# A minibinder against a gamma-glutamylcyclotransferase

The target was a gamma-glutamylcyclotransferase from Myxococcia, possibly a single domain of the protein. Its site combined a run of strand and loop residues with a neighboring region of charged and aromatic side chains.

Target sequence: MQAVYFAYGSNLLASRMRGRVPSAEPRGPARLAGHRLTTDKRGRDGTGKANLRPGPGECVWGLVWSLDAGDWERLDAIETDYRRVAVDLVGSGGERIRAETYLSDRLTDDPALDPEYKRCLVDGARAHGLPDDWVRLLEALPEQAA

Starting binder, 68 residues: RIRLGGPSRQEAFFNFLEDAARYMGPDVARRFRERAEAADRETAYRIYLELRRDVREAAGPNYPPLDN

The two are predicted to dock like this:
Amino acid sequence: MQAVYFAYGSNLLASRMRGRVPSAEPRGPARLAGHRLTTDKRGRDGTGKANLRPGPGECVWGLVWSLDAGDWERLDAIETDYRRVAVDLVGSGGERIRAETYLSDRLTDDPALDPEYKRCLVDGARAHGLPDDWVRLLEALPEQAA
Amino acid sequence: RIRLGGPSRQEAFFNFLEDAARYMGPDVARRFRERAEAADRETAYRIYLELRRDVREAAGPNYPPLDN
């Protein structure tokens, strides 16, 4: 049985995603309405991580992955302090997609990204053809000194 | 007792000490802690960055599972 996962953080980068979940296959760009992208999830390393907050009139772009349903356990173990939730997406062709994604209430007082983590977002978004204005939004995200 | 920024950075520092003990040995972790406890804020921040870098290198590219 195939599972459907929406990635909007570093799992946009295919080399990282496949390295962790070999069954993962990219299915294309999608957007999640009613949410806004933040970087306020508390990382164990003291940096902010990508997160979702309510955002009326806003949306978040990301990538749809298919994976073996048994591999949710692998992702859940990787996504420390996130919780998995069901979402409804709109694919780039306008199709409705039911998926699961991660978000967190474990917030940080220092929401700036690690520079290498930010590059995963930007490079992944470019590689999978997310909208140019979304890529520019990602490039503008705050980052910590290296 | 360490002169770092806010709660998230304090928490991260002690997480890295725990991981340094695991991946690099307890003596390495102890020396980092002692250096940071003796340091002013600016120096403690440099020690924190040093510790973070060293642990990431010792543990490898998947350390810790940081991704979303």

At the outset, the binder's helices 1 and 3 met the target around R44 and D45, while its C-terminal loop, or tail, reached the target's Y8, S10 and Y82. Each variant was compared with the template, meaning the best design up to that point. All structures and outcomes here came from computation, and none was checked by experiment.

## Helix 3 and the tail

After R56->N in helix 3, the predicted affinity for the target was much lower. The arginine had formed a salt bridge with the target's D45, which a short, neutral asparagine could not replace. The variant had no reliable pose, so blaming that loss remained an inference.

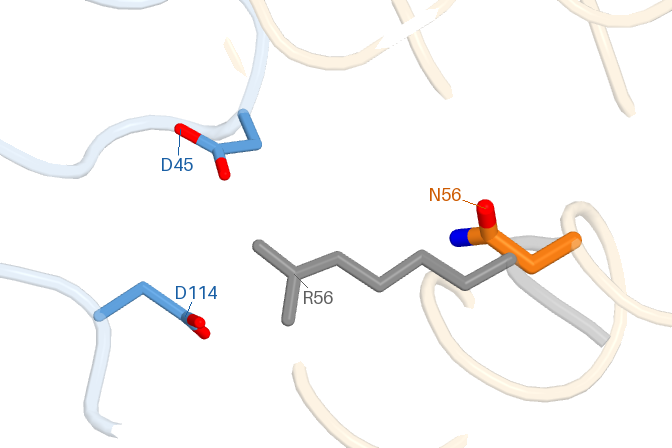
R56->N near the target's D45 and D114, with the old side chain gray, the new one orange and target residues blue. Dashes in these pictures mark polar contacts in a single prediction; the text follows the consensus of the predictions, so the two can differ.

By the model's reckoning, the D67->E variant was a stronger binder than the template, and it became the new template. The aspartate had only grazed the target. Glutamate formed a salt bridge with the target's K41, hydrogen-bonded to the backbone of R44 and lay against K49 and Y82. Its extra methylene probably gave the carboxylate useful reach.

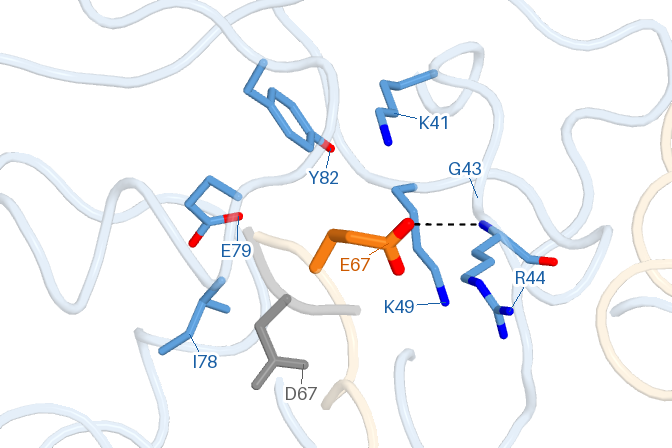
D67->E with the target's K41, R44, K49 and Y82.

## Contacts along the helices and tail

As a result of R9->Q in helix 1, predicted affinity decreased. The arginine had paired with the target's D110, rested against Q144 and hydrogen-bonded to the backbone of A145. Glutamine merely brushed D110, suggesting that this position needed charge and length.

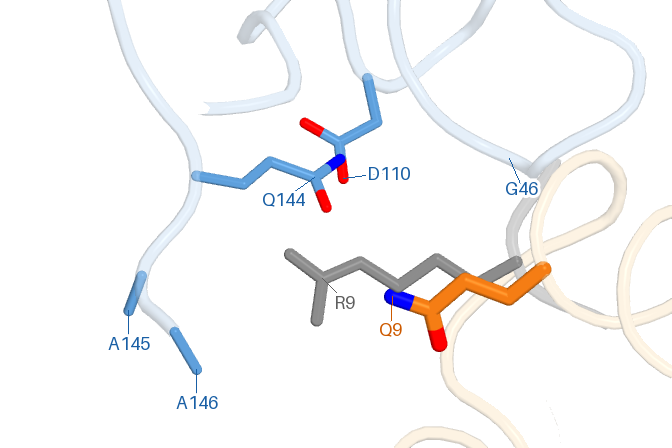
R9->Q with the target's D110, Q144 and A145.

Together, L49->K in helix 3 and P64->H in the tail left the binder's modelled hold on the target much looser. Neither original residue had a persistent contact, nor did the histidine, and the lysine only skimmed the target's A146. The binder's R9 lost its contacts with the target's C-terminus, but the contacts hardly explained so large a drop, and neither mutation could be singled out.

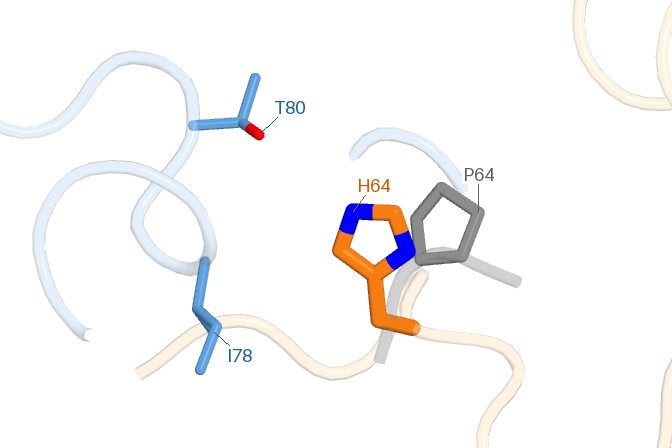
P64->H with the target's I78 and T80.

With N68->Y at the tip of the tail, the binder was expected to bind less tightly. The asparagine had hydrogen-bonded to the target's Y8, Y82 and A50 backbone, while its own backbone engaged S10, E79 and Y117. Tyrosine lay against K49, E79, T80 and Y82 but kept only the backbone bonds to S10 and Y117. Added bulk apparently could not make up for a small amide's hydrogen bonds.

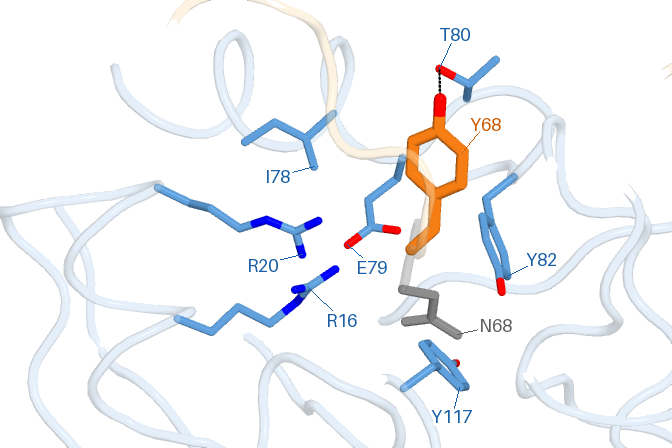
N68->Y with the target's E79, T80, Y82 and Y117.

For E42->N in helix 3, the prediction was a regression from the template. The glutamate had scarcely reached the target's A146, and asparagine made no lasting contact. The binder's R9 and Y45 both lost contact with the target's Q144, so the effect may have been indirect.

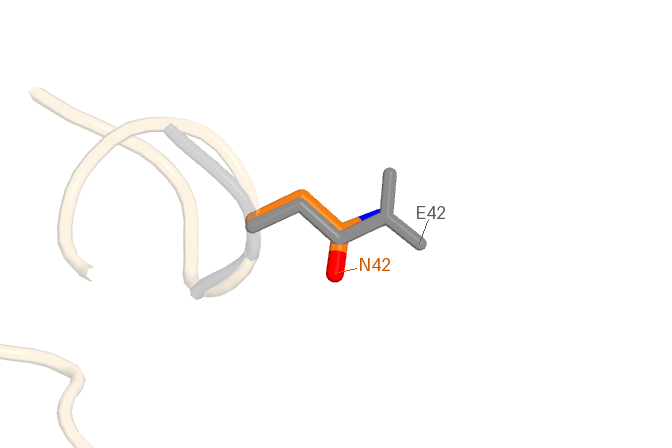
E42->N, with the old binder laid onto the new pose and no target residue close enough to draw.

After Y45->A, also in helix 3, the computed affinity was lower. The tyrosine had hydrogen-bonded to the target's Q144 and covered A145 and A146, whereas alanine held on to nothing. The salt bridge from the binder's R52 to the target's D114 also vanished. The large ring seemed to help secure the target's C-terminal end.

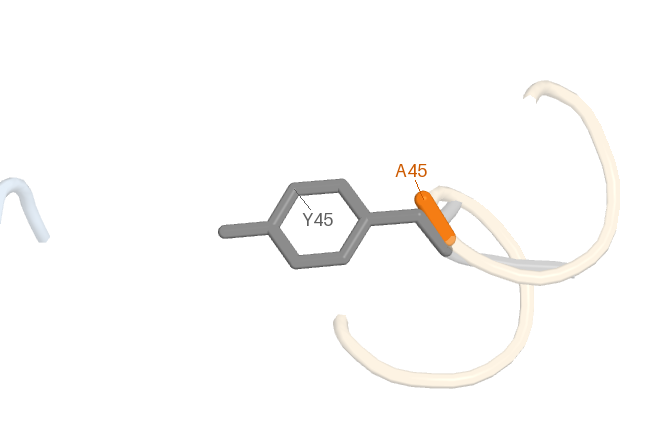
Y45->A, with the old binder superimposed on the new pose and no target residue near enough to show.

The model rated the R56->K variant a weaker binder than the template. In this template the arginine only just reached the target's D45, and lysine had no stable contact, so direct interactions explained little. Together with the asparagine result, this suggested that arginine's length or guanidinium group mattered beyond positive charge alone.

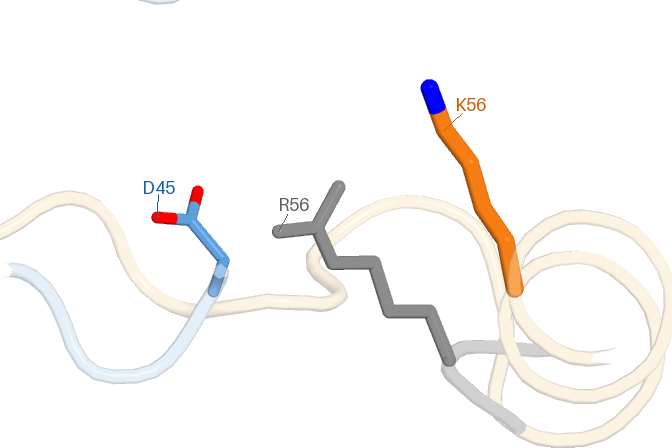
R56->K with the target's D45.

## The face of helix 1

As a result of A12->W, predicted affinity fell sharply. The alanine had sat directly against the target's D45, and with tryptophan no dependable pose emerged. The likeliest reading was that the helix passed too close to the target to accommodate an indole ring.

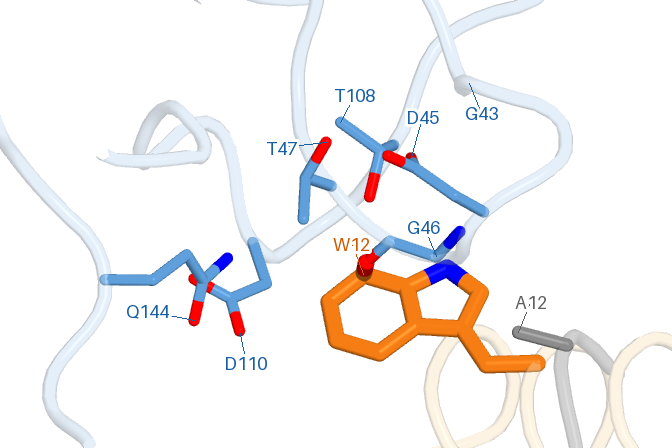
A12->W with the target's G43, D45, G46 and T47.

R9->Y left the binder's predicted hold far looser than the template's. Tyrosine hydrogen-bonded to the target's Q144 but gave up the arginine's salt bridge to D110 and its bond to the A145 backbone. As with glutamine, the binder's Y45 and R52 lost contacts too. Both neutral replacements pointed to the value of a positive charge facing the target's D110.

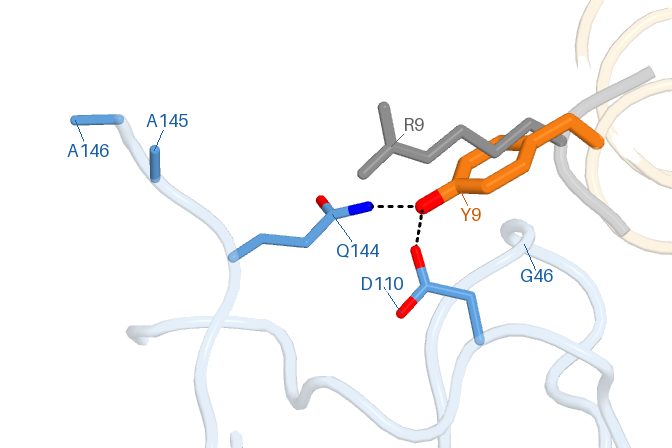
R9->Y with the target's D110, Q144 and A145.

## The tail

With N68->P, the binder was expected to bind less tightly. Proline lay against the target's E79 and Y82, and its backbone bonded to S10, R16 and R20. Lacking a side-chain amide, however, it lost the hydrogen bonds to Y8, Y82 and A50. As with tyrosine, new contacts seemed a poor exchange for that network.

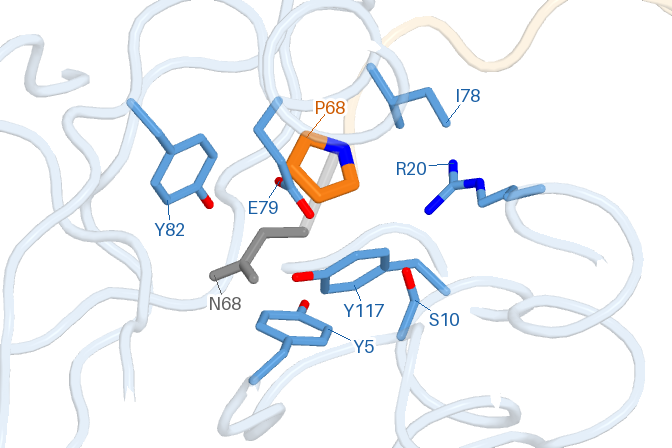
N68->P with the target's S10, R20, E79 and Y82.

For L66->D, the prediction was an improvement on the template, and the mutation was carried forward. The leucine had rested on the target's Y117. Aspartate kept the backbone hydrogen bond to R20 and added a salt bridge with K49. It also came near the like-charged D45, but the surrounding lysine and arginine side chains plausibly made an acid worthwhile.

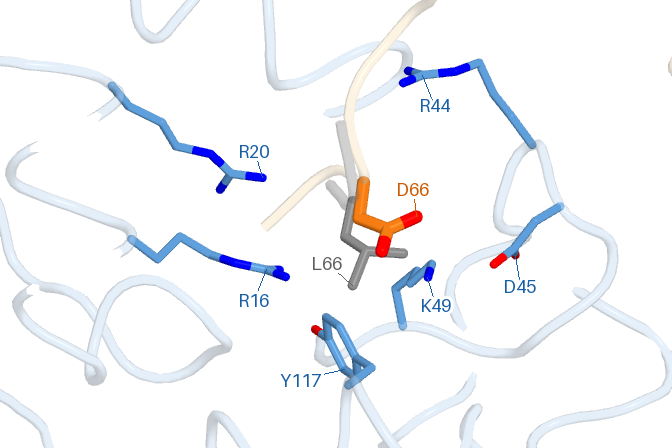
L66->D with the target's R20, D45, K49 and Y117.

After E67->D, which restored the starting residue, the predicted affinity was much lower. The aspartate formed salt bridges with the target's R16 and R20 but gave up the glutamate's contacts with K41, R44 and Y82. Glutamate had now beaten aspartate beside either L66 or D66, suggesting that length mattered as well as charge.

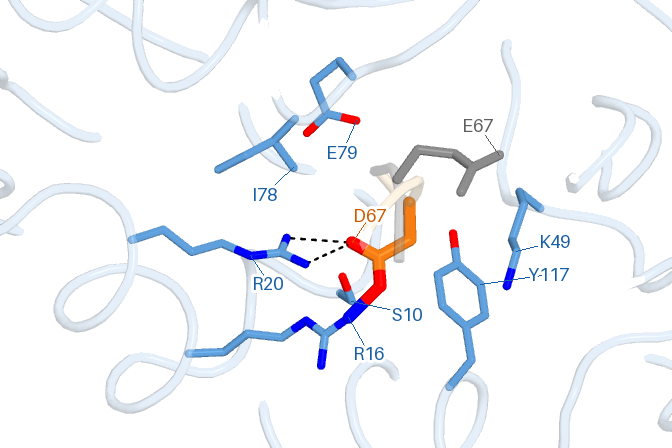
E67->D with the target's R16, R20, K49 and Y117.

By the model's reckoning, the variant combining P65->M and E67->Q was a far weaker binder than the template. Proline had touched the target's I78, whereas methionine lay on D45. Glutamine hydrogen-bonded to the target's K41, T80 and I78 backbone, but the glutamate's salt bridge was gone, and the binder's D66 approached the target's acidic D114. Lost charge, lost proline rigidity or both could have been responsible.

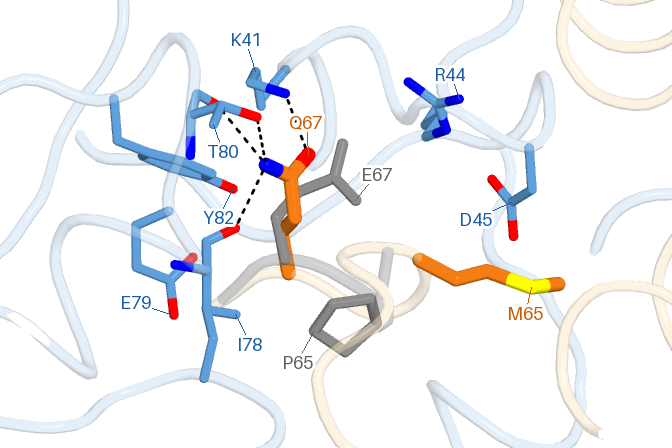
P65->M and E67->Q with the target's K41, D45, I78 and T80.

## Helix 1 and the base of the tail

As a result of F16->M in helix 1 and P64->H in the tail, predicted affinity increased, and both entered the template. Phenylalanine had contacted the target's D45, while the flexible methionine spanned R44 and D45. Histidine traded proline's contact with the target's R44 for packing and hydrogen bonding with R16 and a backbone bond to R20. Neither mutation could take sole credit, particularly as P64->H had fared badly alongside L49->K in an earlier template.

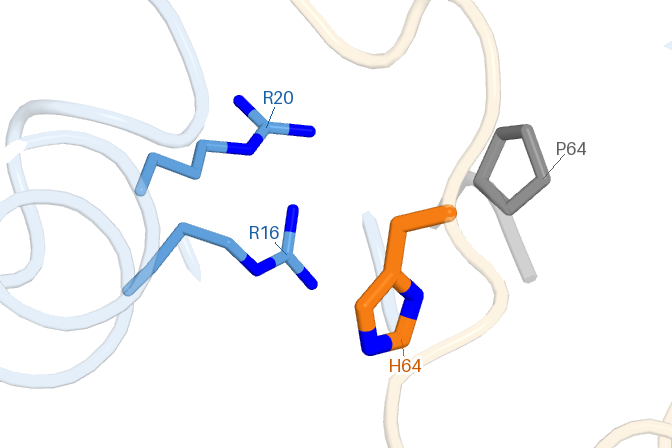
P64->H with the target's R16 and R20, the old binder laid onto the new pose.

A12->G left the modelled hold tighter, and the glycine was kept. Unlike alanine, which had pressed on the target's D45, it only grazed R44, D45 and G46. Meanwhile the binder's S8 gained contacts with the target's T108 and D109, and its Y45 bonded to the A145 backbone. Glycine usually costs helix stability, but here removing a methyl group may have let the helix settle better, consistent with the tryptophan result.

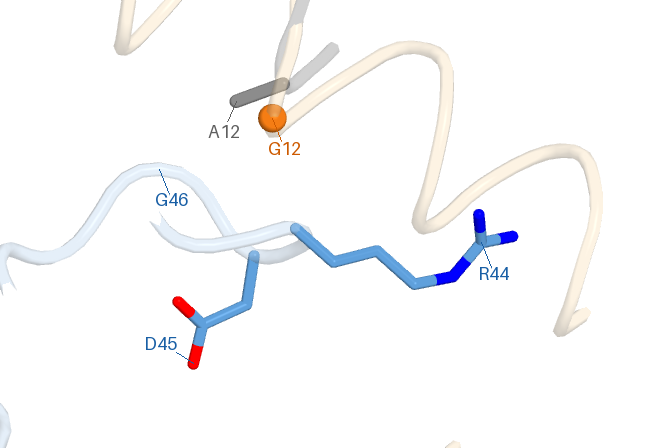
A12->G with the target's R44, D45 and G46.

## What the target wanted

The best design carried A12->G, F16->M, P64->H, L66->D and D67->E. It was predicted to bind far better than the start, with a confidently modelled interface.

Final binder: RIRLGGPSRQEGFFNMLEDAARYMGPDVARRFRERAEAADRETAYRIYLELRRDVREAAGPNYHPDEN

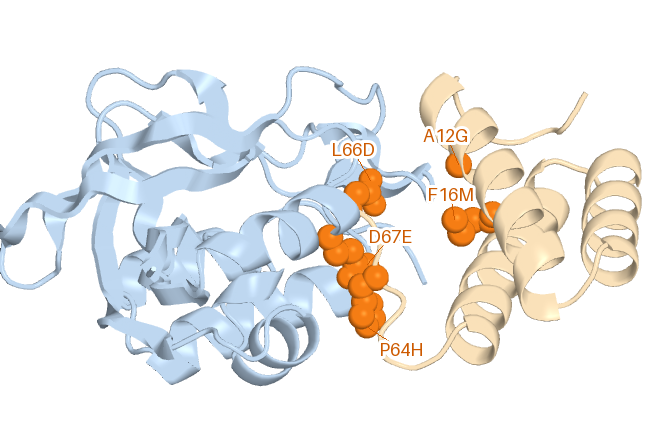
The final complex, with the target pale blue, the binder pale orange and side chains that differ from the start as orange spheres.

On helix 1, the predictions favored arginine at 9, facing the target's D110, and minimal bulk at 12. M16 lay on the target's R44 and D45, though it was never tested alone. Also untested were the binder's S8, bonded to the target's T108 and D109, and its acidic E11, E18 and D19, paired with R42 or R44.

On helix 3, they favored tyrosine at 45, against the target's C-terminus, and keeping E42 and R56 despite their lack of steady final contacts. The binder's Y48 and R52 engaged the target's D45.

In the tail, they favored aspartate at 66, glutamate at 67 and asparagine at 68, with H64 supported only in combination with M16. The acids had changed partners by the final model, D66 pairing with the target's K41 and E67 with R16 and K49. The preference therefore seemed to be for an acidic tail within a basic patch, more than for any fixed pairing.

The predictions argued against a bulky residue at 12, neutral residues at 9, a shortened side chain at 45, 56 or 67, and replacing the hydrogen-bonding amide at 68 with a ring.